The starting design is a 73-residue minibinder with three helices, and it has no well-defined resting place on its target, an AraC family transcriptional regulator from Parabacteroides (possibly a single domain of it). Every structure and outcome here is a computed prediction, not a laboratory measurement.

Target sequence: MDDEKNYAPHKEYIDNWIAGKSYLNETSRRHLIKEMGLNRNSFARFFRGTYCCDFKAWLNTLRLEEAKQMLVEYPDKPICEISDHVCMSRSTFHRLFSQKYNCTPLEYRQQVTKSTPI

Starting binder: SKSEEQREAAELAEKLIAELERLAPQMSDKDLREKAQSMVKEFAKKIKGKEFASDARAKLQLAFARILEKRKQ

The predicted pose of the binder on its target:
């Protein structure tokens, strides 16, 4: 178990990747792995050892949290434009958002923006 | 049960996020980054092997990034 095999540069890369909102791009696991100078196996060991979680679920959470913020910050932005921004199809976005937050994107926006019905 | 474990992990993550937000005004960016990284590491140790941990970890990492963005304002 090489749990502390100097993963500090890789942890820093992930921190910067999040701060730069790179999770919103059409970034695949393969691209991230290549940019970090790893292969599939070494990335899997690093990611599981450091974060103990599934990469795809982790990525989807980052994207959905960004969308949740956008629903509030841009109350007039169409839902489909928000799903496009976070790199999800409309159907996938609706399904995953509803599963995670127990409401639709529109319902969430209405709950937290205090939009006045006209 | 798995539902209870998932709830416990979410509660721990929310507690850590709240602590990070509470400490942020008292810390430099460097100290805050070190604190946030320590929290992620401790979270990973406490819930190691739990299938629902990815959600909670992503939220903690995102909360840290958002705090740093706000401090640049």
């Amino acid at each position: 178990m090489d749990d502390e095999k100097n993963y500090a540069p890789h942890k820093e890369y992930i921190d910067n990747w999040i701060a730069g909102k790179s999770y919103l791009n059409e970034t695949s696991r393969r691209h991230l792995i290549k940019e970090m100078g790893l292969n599939r196996n070494s990335f899997a060991r690093f990611f599981r050892g450091t974060y103990c979680c599934d990469f795809k679920a982790w990525l989807n959470t980052l994207r959905l949290e960004e969308a949740k913020q956008m629903l509030v910050e841009y109350p007039d932005k169409p839902i489909c434009e928000i799903s496009d921004h976070v790199c999800m199809s409309r159907s996938t976005f609706h399904r995953l958002f509803s599963q995670k937050y127990n409401c639709t994107p529109l319902e969430y926006r209405q709950q937290v923006t205090k939009s006045t019905p006209i | 049960s798995k539902s209870e474990e998932q709830r416990e992990a979410a509660e721990l993550a929310e507690k850590l996020i709240a602590e990070l937000e509470r400490l942020a005004p008292q810390m430099s960016d460097k100290d805050l980054r070190e604190k946030a990284q320590s929290m992620v590491k401790e979270f990973a140790k406490k819930i190691k092997g739990k299938e629902f941990a990815s959600d909670a970890r992503a939220k903690l990492q995102l909360a840290f990034a958002r705090i740093l963005e706000k401090r640049k304002q």

Each step makes its swaps in the parent sequence, the best binder so far.

## Step 1: A53K and E69P

Binder A53 and E69 lie in helix 3, with no reliable contacts. After A53K and E69P, is the binder predicted to bind more or less avidly?

Result: Less avidly, it seems, so both swaps are dropped. The placement stays uncertain. Proline may disrupt the helix, but neither swap can be blamed individually.

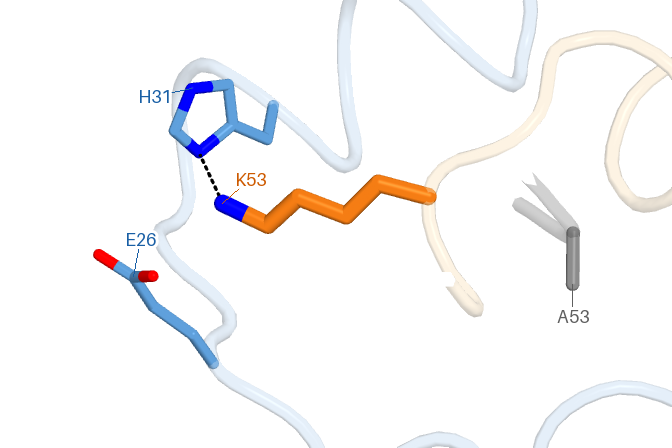
A53K near target E26 and H31, with the old binder overlaid on the new pose, the old side chain gray, the new one orange and target residues blue. Each close-up shows one of several predicted models, with close polar atoms joined by dashes; the discussion ignores those that don't recur across predictions.

## Step 2: A58L

Binder A58, also in helix 3, has no established partner. If A58L were adopted, would it be worth keeping?

Result: No, predicted binding declines. The binder still finds no definite position, so contacts cannot explain why the larger side chain fares worse.

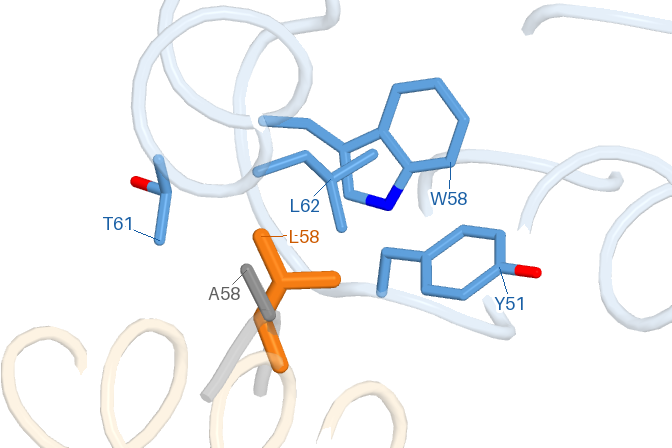
A58L with target Y51, W58, T61 and L62.

## Step 3: L62S

L62S puts a small polar side chain in place of a helix 3 leucine whose contacts are unresolved. Is it a help, a hindrance or neither?

Result: A hindrance, in the prediction, and leucine stays. There is again no trustworthy interface to inspect, though serine offers less nonpolar surface and favors helices less.

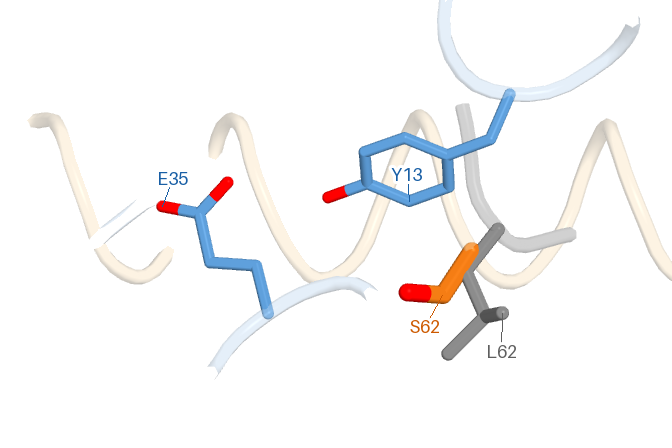
L62S near target Y13 and E35, with the old binder overlaid on the new pose.

## Step 4: Q37D

Binder Q37, in helix 2, has no assignable contacts. Would Q37D, which adds a negative charge, be a gain or a loss?

Result: A predicted gain, and this becomes the parent sequence. The binder now takes a definite position, with its D37 forming a salt bridge to target K11. That charge pair plausibly helps locate helix 2.

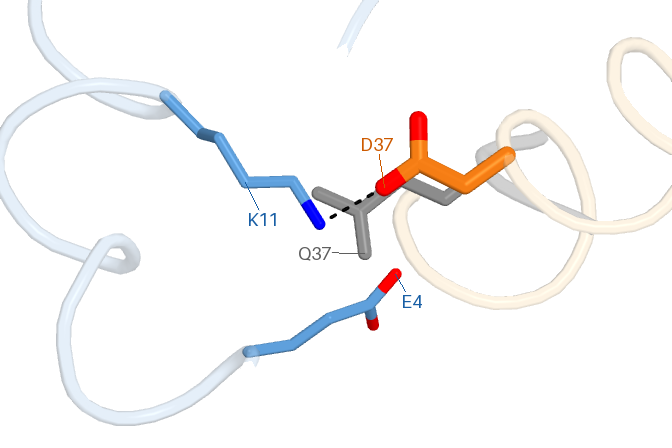
Q37D near target E4 and K11, with the old binder overlaid on the new pose.

## Step 5: R57S and L62S

In helix 3, binder R57 hydrogen-bonds to the backbone of target T50 and Y51 and lies against target Y51 and C53. Binder L62 rests on target Y23 and L62. True or false: R57S with L62S strengthens binding?

Result: False; predicted binding gets far weaker, and the pair is discarded. The binder loses its defined position, probably because the serines are too short to cover these surfaces. The loss cannot be divided between them, although L62S alone also hurts in step 3.

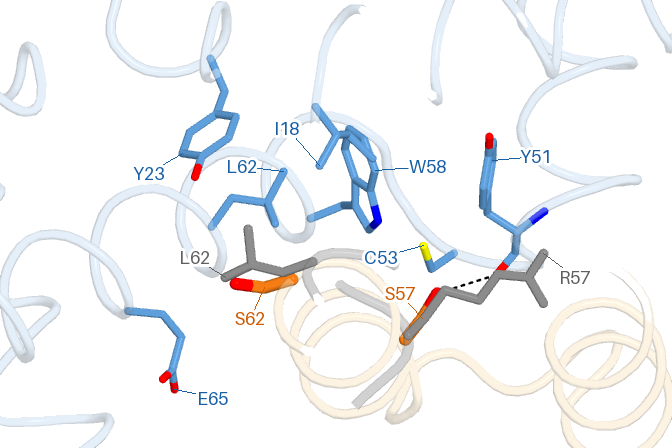
R57S and L62S with target I18, Y23, Y51, C53, W58, L62 and E65.

## Step 6: A65K

Binder A65, in helix 3, sits against target I18 and A19. Assuming the A65K variant were built, would it beat the parent sequence?

Result: Probably not; it is predicted to fall far short, so alanine stays. No reliable placement remains, which suggests that this close, nonpolar spot cannot accommodate a long, charged side chain.

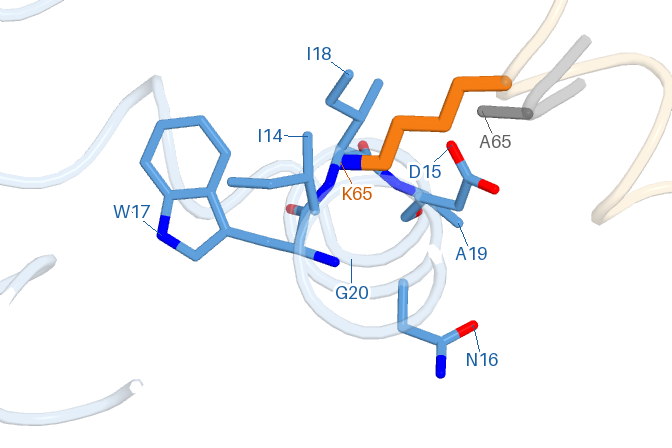
A65K overlaid on the earlier design's pose, with target I14, D15, N16, W17, I18, A19 and G20.

## Step 7: A36R and S54G

Binder A36, in helix 2, makes no lasting contact, while S54, in helix 3, touches target C53 and A57. After A36R and S54G, is binding more or less avid?

Result: More avid, by the prediction, and both swaps carry forward. Binder R36 forms a salt bridge with target D15, while G54 has no steady partner. The binder shifts: its R66 gains a salt bridge to target E66, and its A58 and Q61 lose their packing against target W58. The new charge pairs may outweigh the lost packing, but neither swap is tested alone.

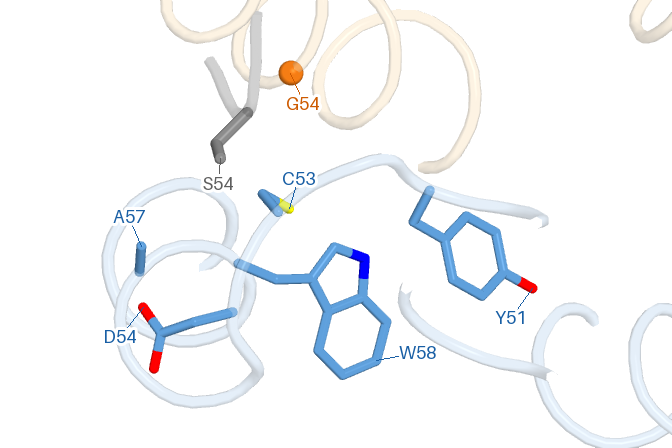
S54G with target Y51, C53, D54, A57 and W58.

## Step 8: K59I

Binder K59, in helix 3, lies along target E65 and forms a salt bridge with it, but is also near the positive target K68. Would K59I be worth keeping?

Result: Not especially; predicted binding barely changes, and lysine stays. Isoleucine still touches target E65. Losing an attraction and a repulsion together may roughly cancel out.

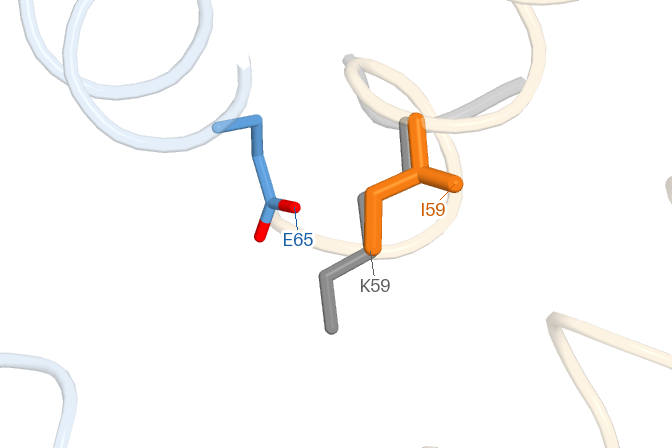
K59I beside target E65.

## Step 9: L62V

Binder L62 now nestles against target Y23, L62 and E65. What is your verdict on the shorter side chain of L62V: help, hindrance or neither?

Result: A predicted hindrance, so leucine is retained. Of those partners, valine reaches only target L62. Binder R57 also loses its hydrogen bond to target Y51, and binder R66 its salt bridge to target E66. Being nonpolar seems insufficient here without leucine's reach.

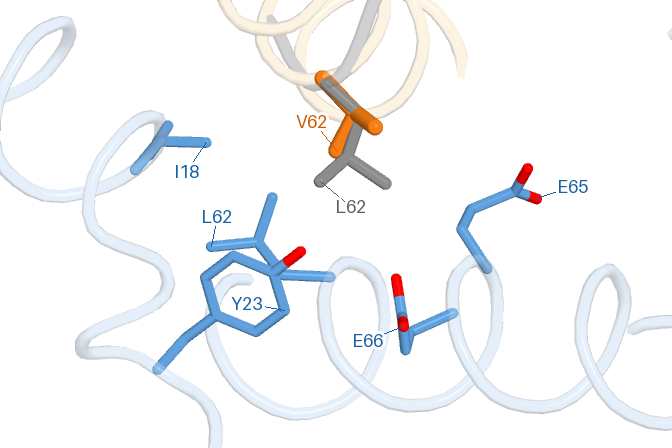
L62V with target I18, Y23, L62, E65 and E66.

## Step 10: K50P and R57I

Binder K50, early in helix 3, has no regular partner, while R57 leans on target Y51 and hydrogen-bonds to its backbone. Would K50P with R57I be a gain or a loss?

Result: A computed gain, and both join the parent sequence. Binder I57 fits against target Y51 and C52. Target C52 also meets binder A53 and is grazed by binder P50, though the two chains' L62 residues part. Nonpolar contact around target C52 may help, and proline is often tolerated at a helix's start, but the credit belongs to the pair.

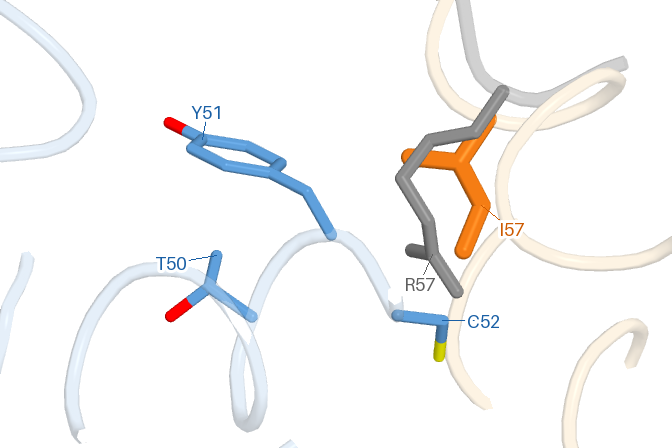
R57I with target T50, Y51 and C52.

## Step 11: A44K

Binder A44, in helix 2, does not consistently touch the target. True or false: A44K strengthens binding?

Result: True, predicted binding improves, and the swap is kept. Binder K44 hydrogen-bonds to the backbone of target G49 and T50 and lies against target C52. Lysine's length likely brings its positive tip to carbonyl oxygens exposed at the end of a target helix.

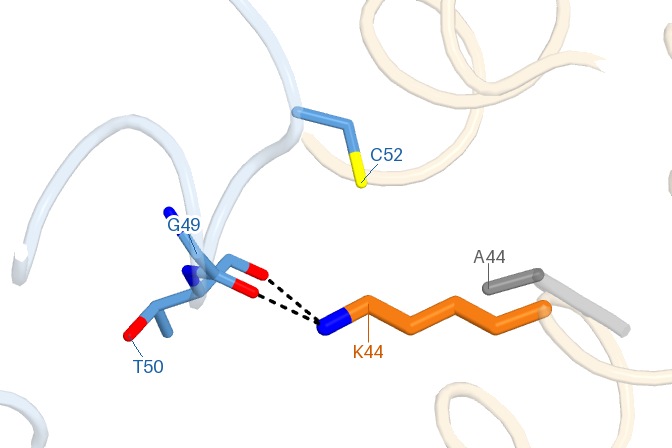
A44K with target G49, T50 and C52.

## Step 12: L68A

Binder L68, in helix 3, only brushes target D15, N16 and A19. If the L68A variant were built, would it beat the parent sequence?

Result: Probably not; they are predicted to be about even, and leucine stays. Alanine makes no lasting contact, suggesting a peripheral position. Binder A65 also loses touch with target I18 and A19, at no evident cost.

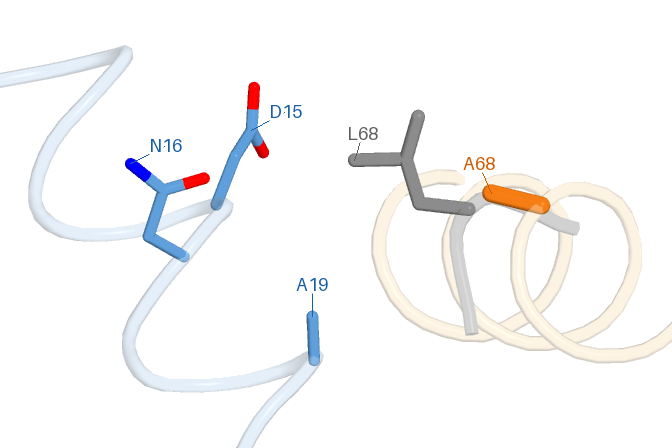
L68A with target D15, N16 and A19.

## Step 13: E5A

Binder E5, in helix 1, has no steady target partner. After E5A, does the binder bind more or less avidly?

Result: Apparently neither; modelled binding looks unchanged, and the parent sequence stands. Alanine finds no partner either, as expected away from the interface.

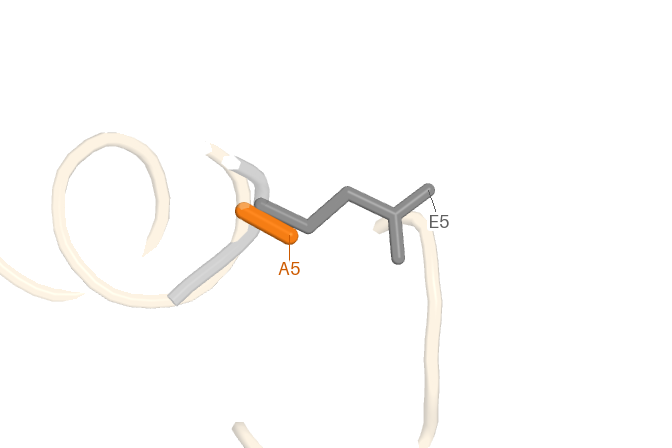
E5A, with no target residue near enough to draw.

## Step 14: V40M and K59I

Binder V40, in helix 2, makes no persistent contact, while K59 touches target E65 and pairs with its charge. Would V40M with K59I be worth adopting?

Result: Not especially; predicted binding hardly moves, so neither is kept. Methionine gains no partner, and isoleucine touches target E65 without the salt bridge. Binder R33, F64 and A65 lose contact with target E12, D15 and I18, respectively. The contacts do not explain why these losses cost so little.

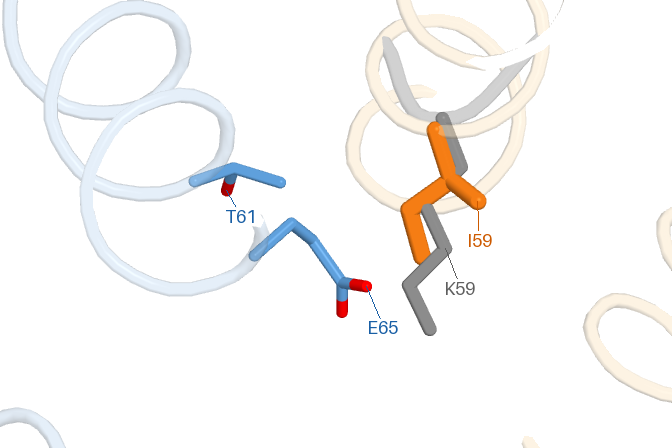
K59I with target T61 and E65.

## Step 15: Q61I

Binder Q61, in helix 3, rests against target I18 and Y51 and hydrogen-bonds to target W58. Is Q61I a help, a hindrance or neither?

Result: A hindrance to predicted binding, so glutamine stays. Isoleucine keeps only target Y51. Binder L62 regains target L62, but binder A53 leaves target C52, and binder R66 approaches the like-charged target K21. The site seems to suit glutamine's combination of length and a polar tip.

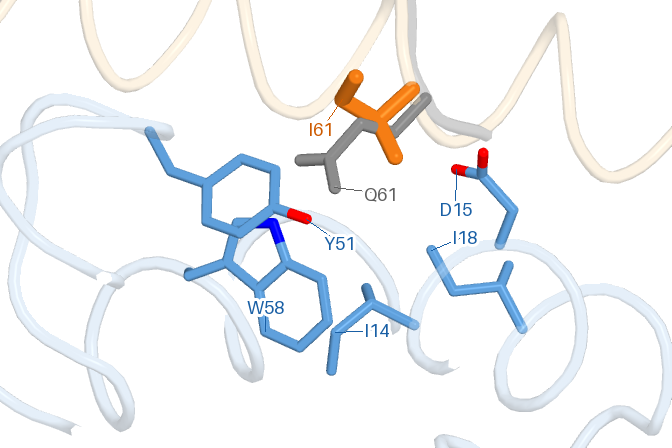
Q61I with target I14, D15, I18, Y51 and W58.

## Step 16: I47V

Binder I47 lies in the loop between helices 2 and 3, without sustained target contact. Would I47V be a gain or a loss?

Result: Neither one, in the prediction, and isoleucine remains. Valine also has no steady partner, so trimming one carbon probably matters little to the interface.

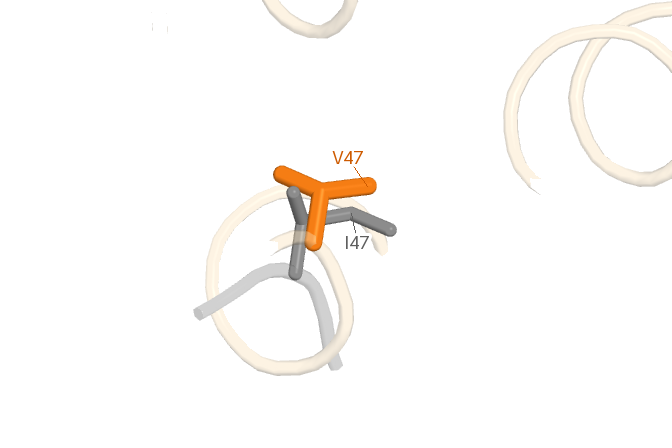
I47V, with no target residue near enough to draw.

## What the predictions favor

The best design carries A36R, Q37D, A44K, K50P, S54G and R57I. It has a well-defined modelled interface and is predicted to bind far better than the start.

Final binder: SKSEEQREAAELAEKLIAELERLAPQMSDKDLREKRDSMVKEFKKKIKGPEFAGDAIAKLQLAFARILEKRKQ

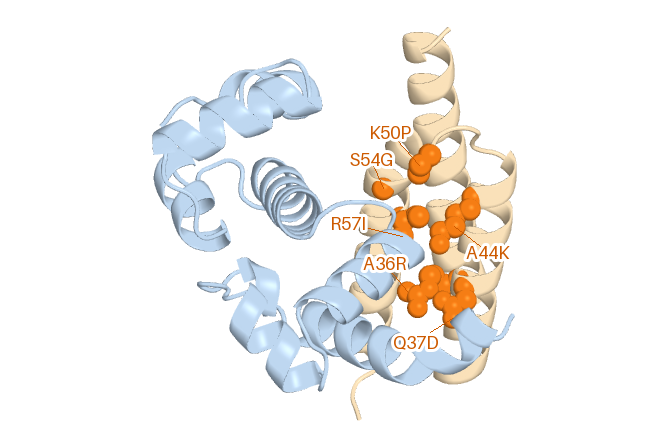
The whole final complex, with the target pale blue, the binder pale orange and side chains that differ from the start as orange spheres.

On binder helix 2, the predictions favor complementary charges: aspartate at 37 for target K11, and arginines at 33 and 36 for target D15. They also favor lysine at 44 to reach the backbone of target G49 and T50. Of these, only positions 37 and 44 are supported by single swaps.

Binder helix 3 supplies most of the packing. The favored arrangement has isoleucine at 57 against target Y51 and C52, glutamine at 61 hydrogen-bonding to target W58, leucine at 62 reaching target Y23, and a small alanine at 65 beside target I18 and A19. Around this patch, binder D55, K59, R66 and E69 form salt bridges with target K100, E65, E66 and K21, respectively, although the one from K59 appears dispensable.

The swaps tried at binder positions 5, 40, 47, 59 and 68 make little computed difference. The predictions argue against shortening binder L62, replacing Q61 with a branched nonpolar side chain, pairing serines at 57 and 62, or putting a long, charged residue at 65.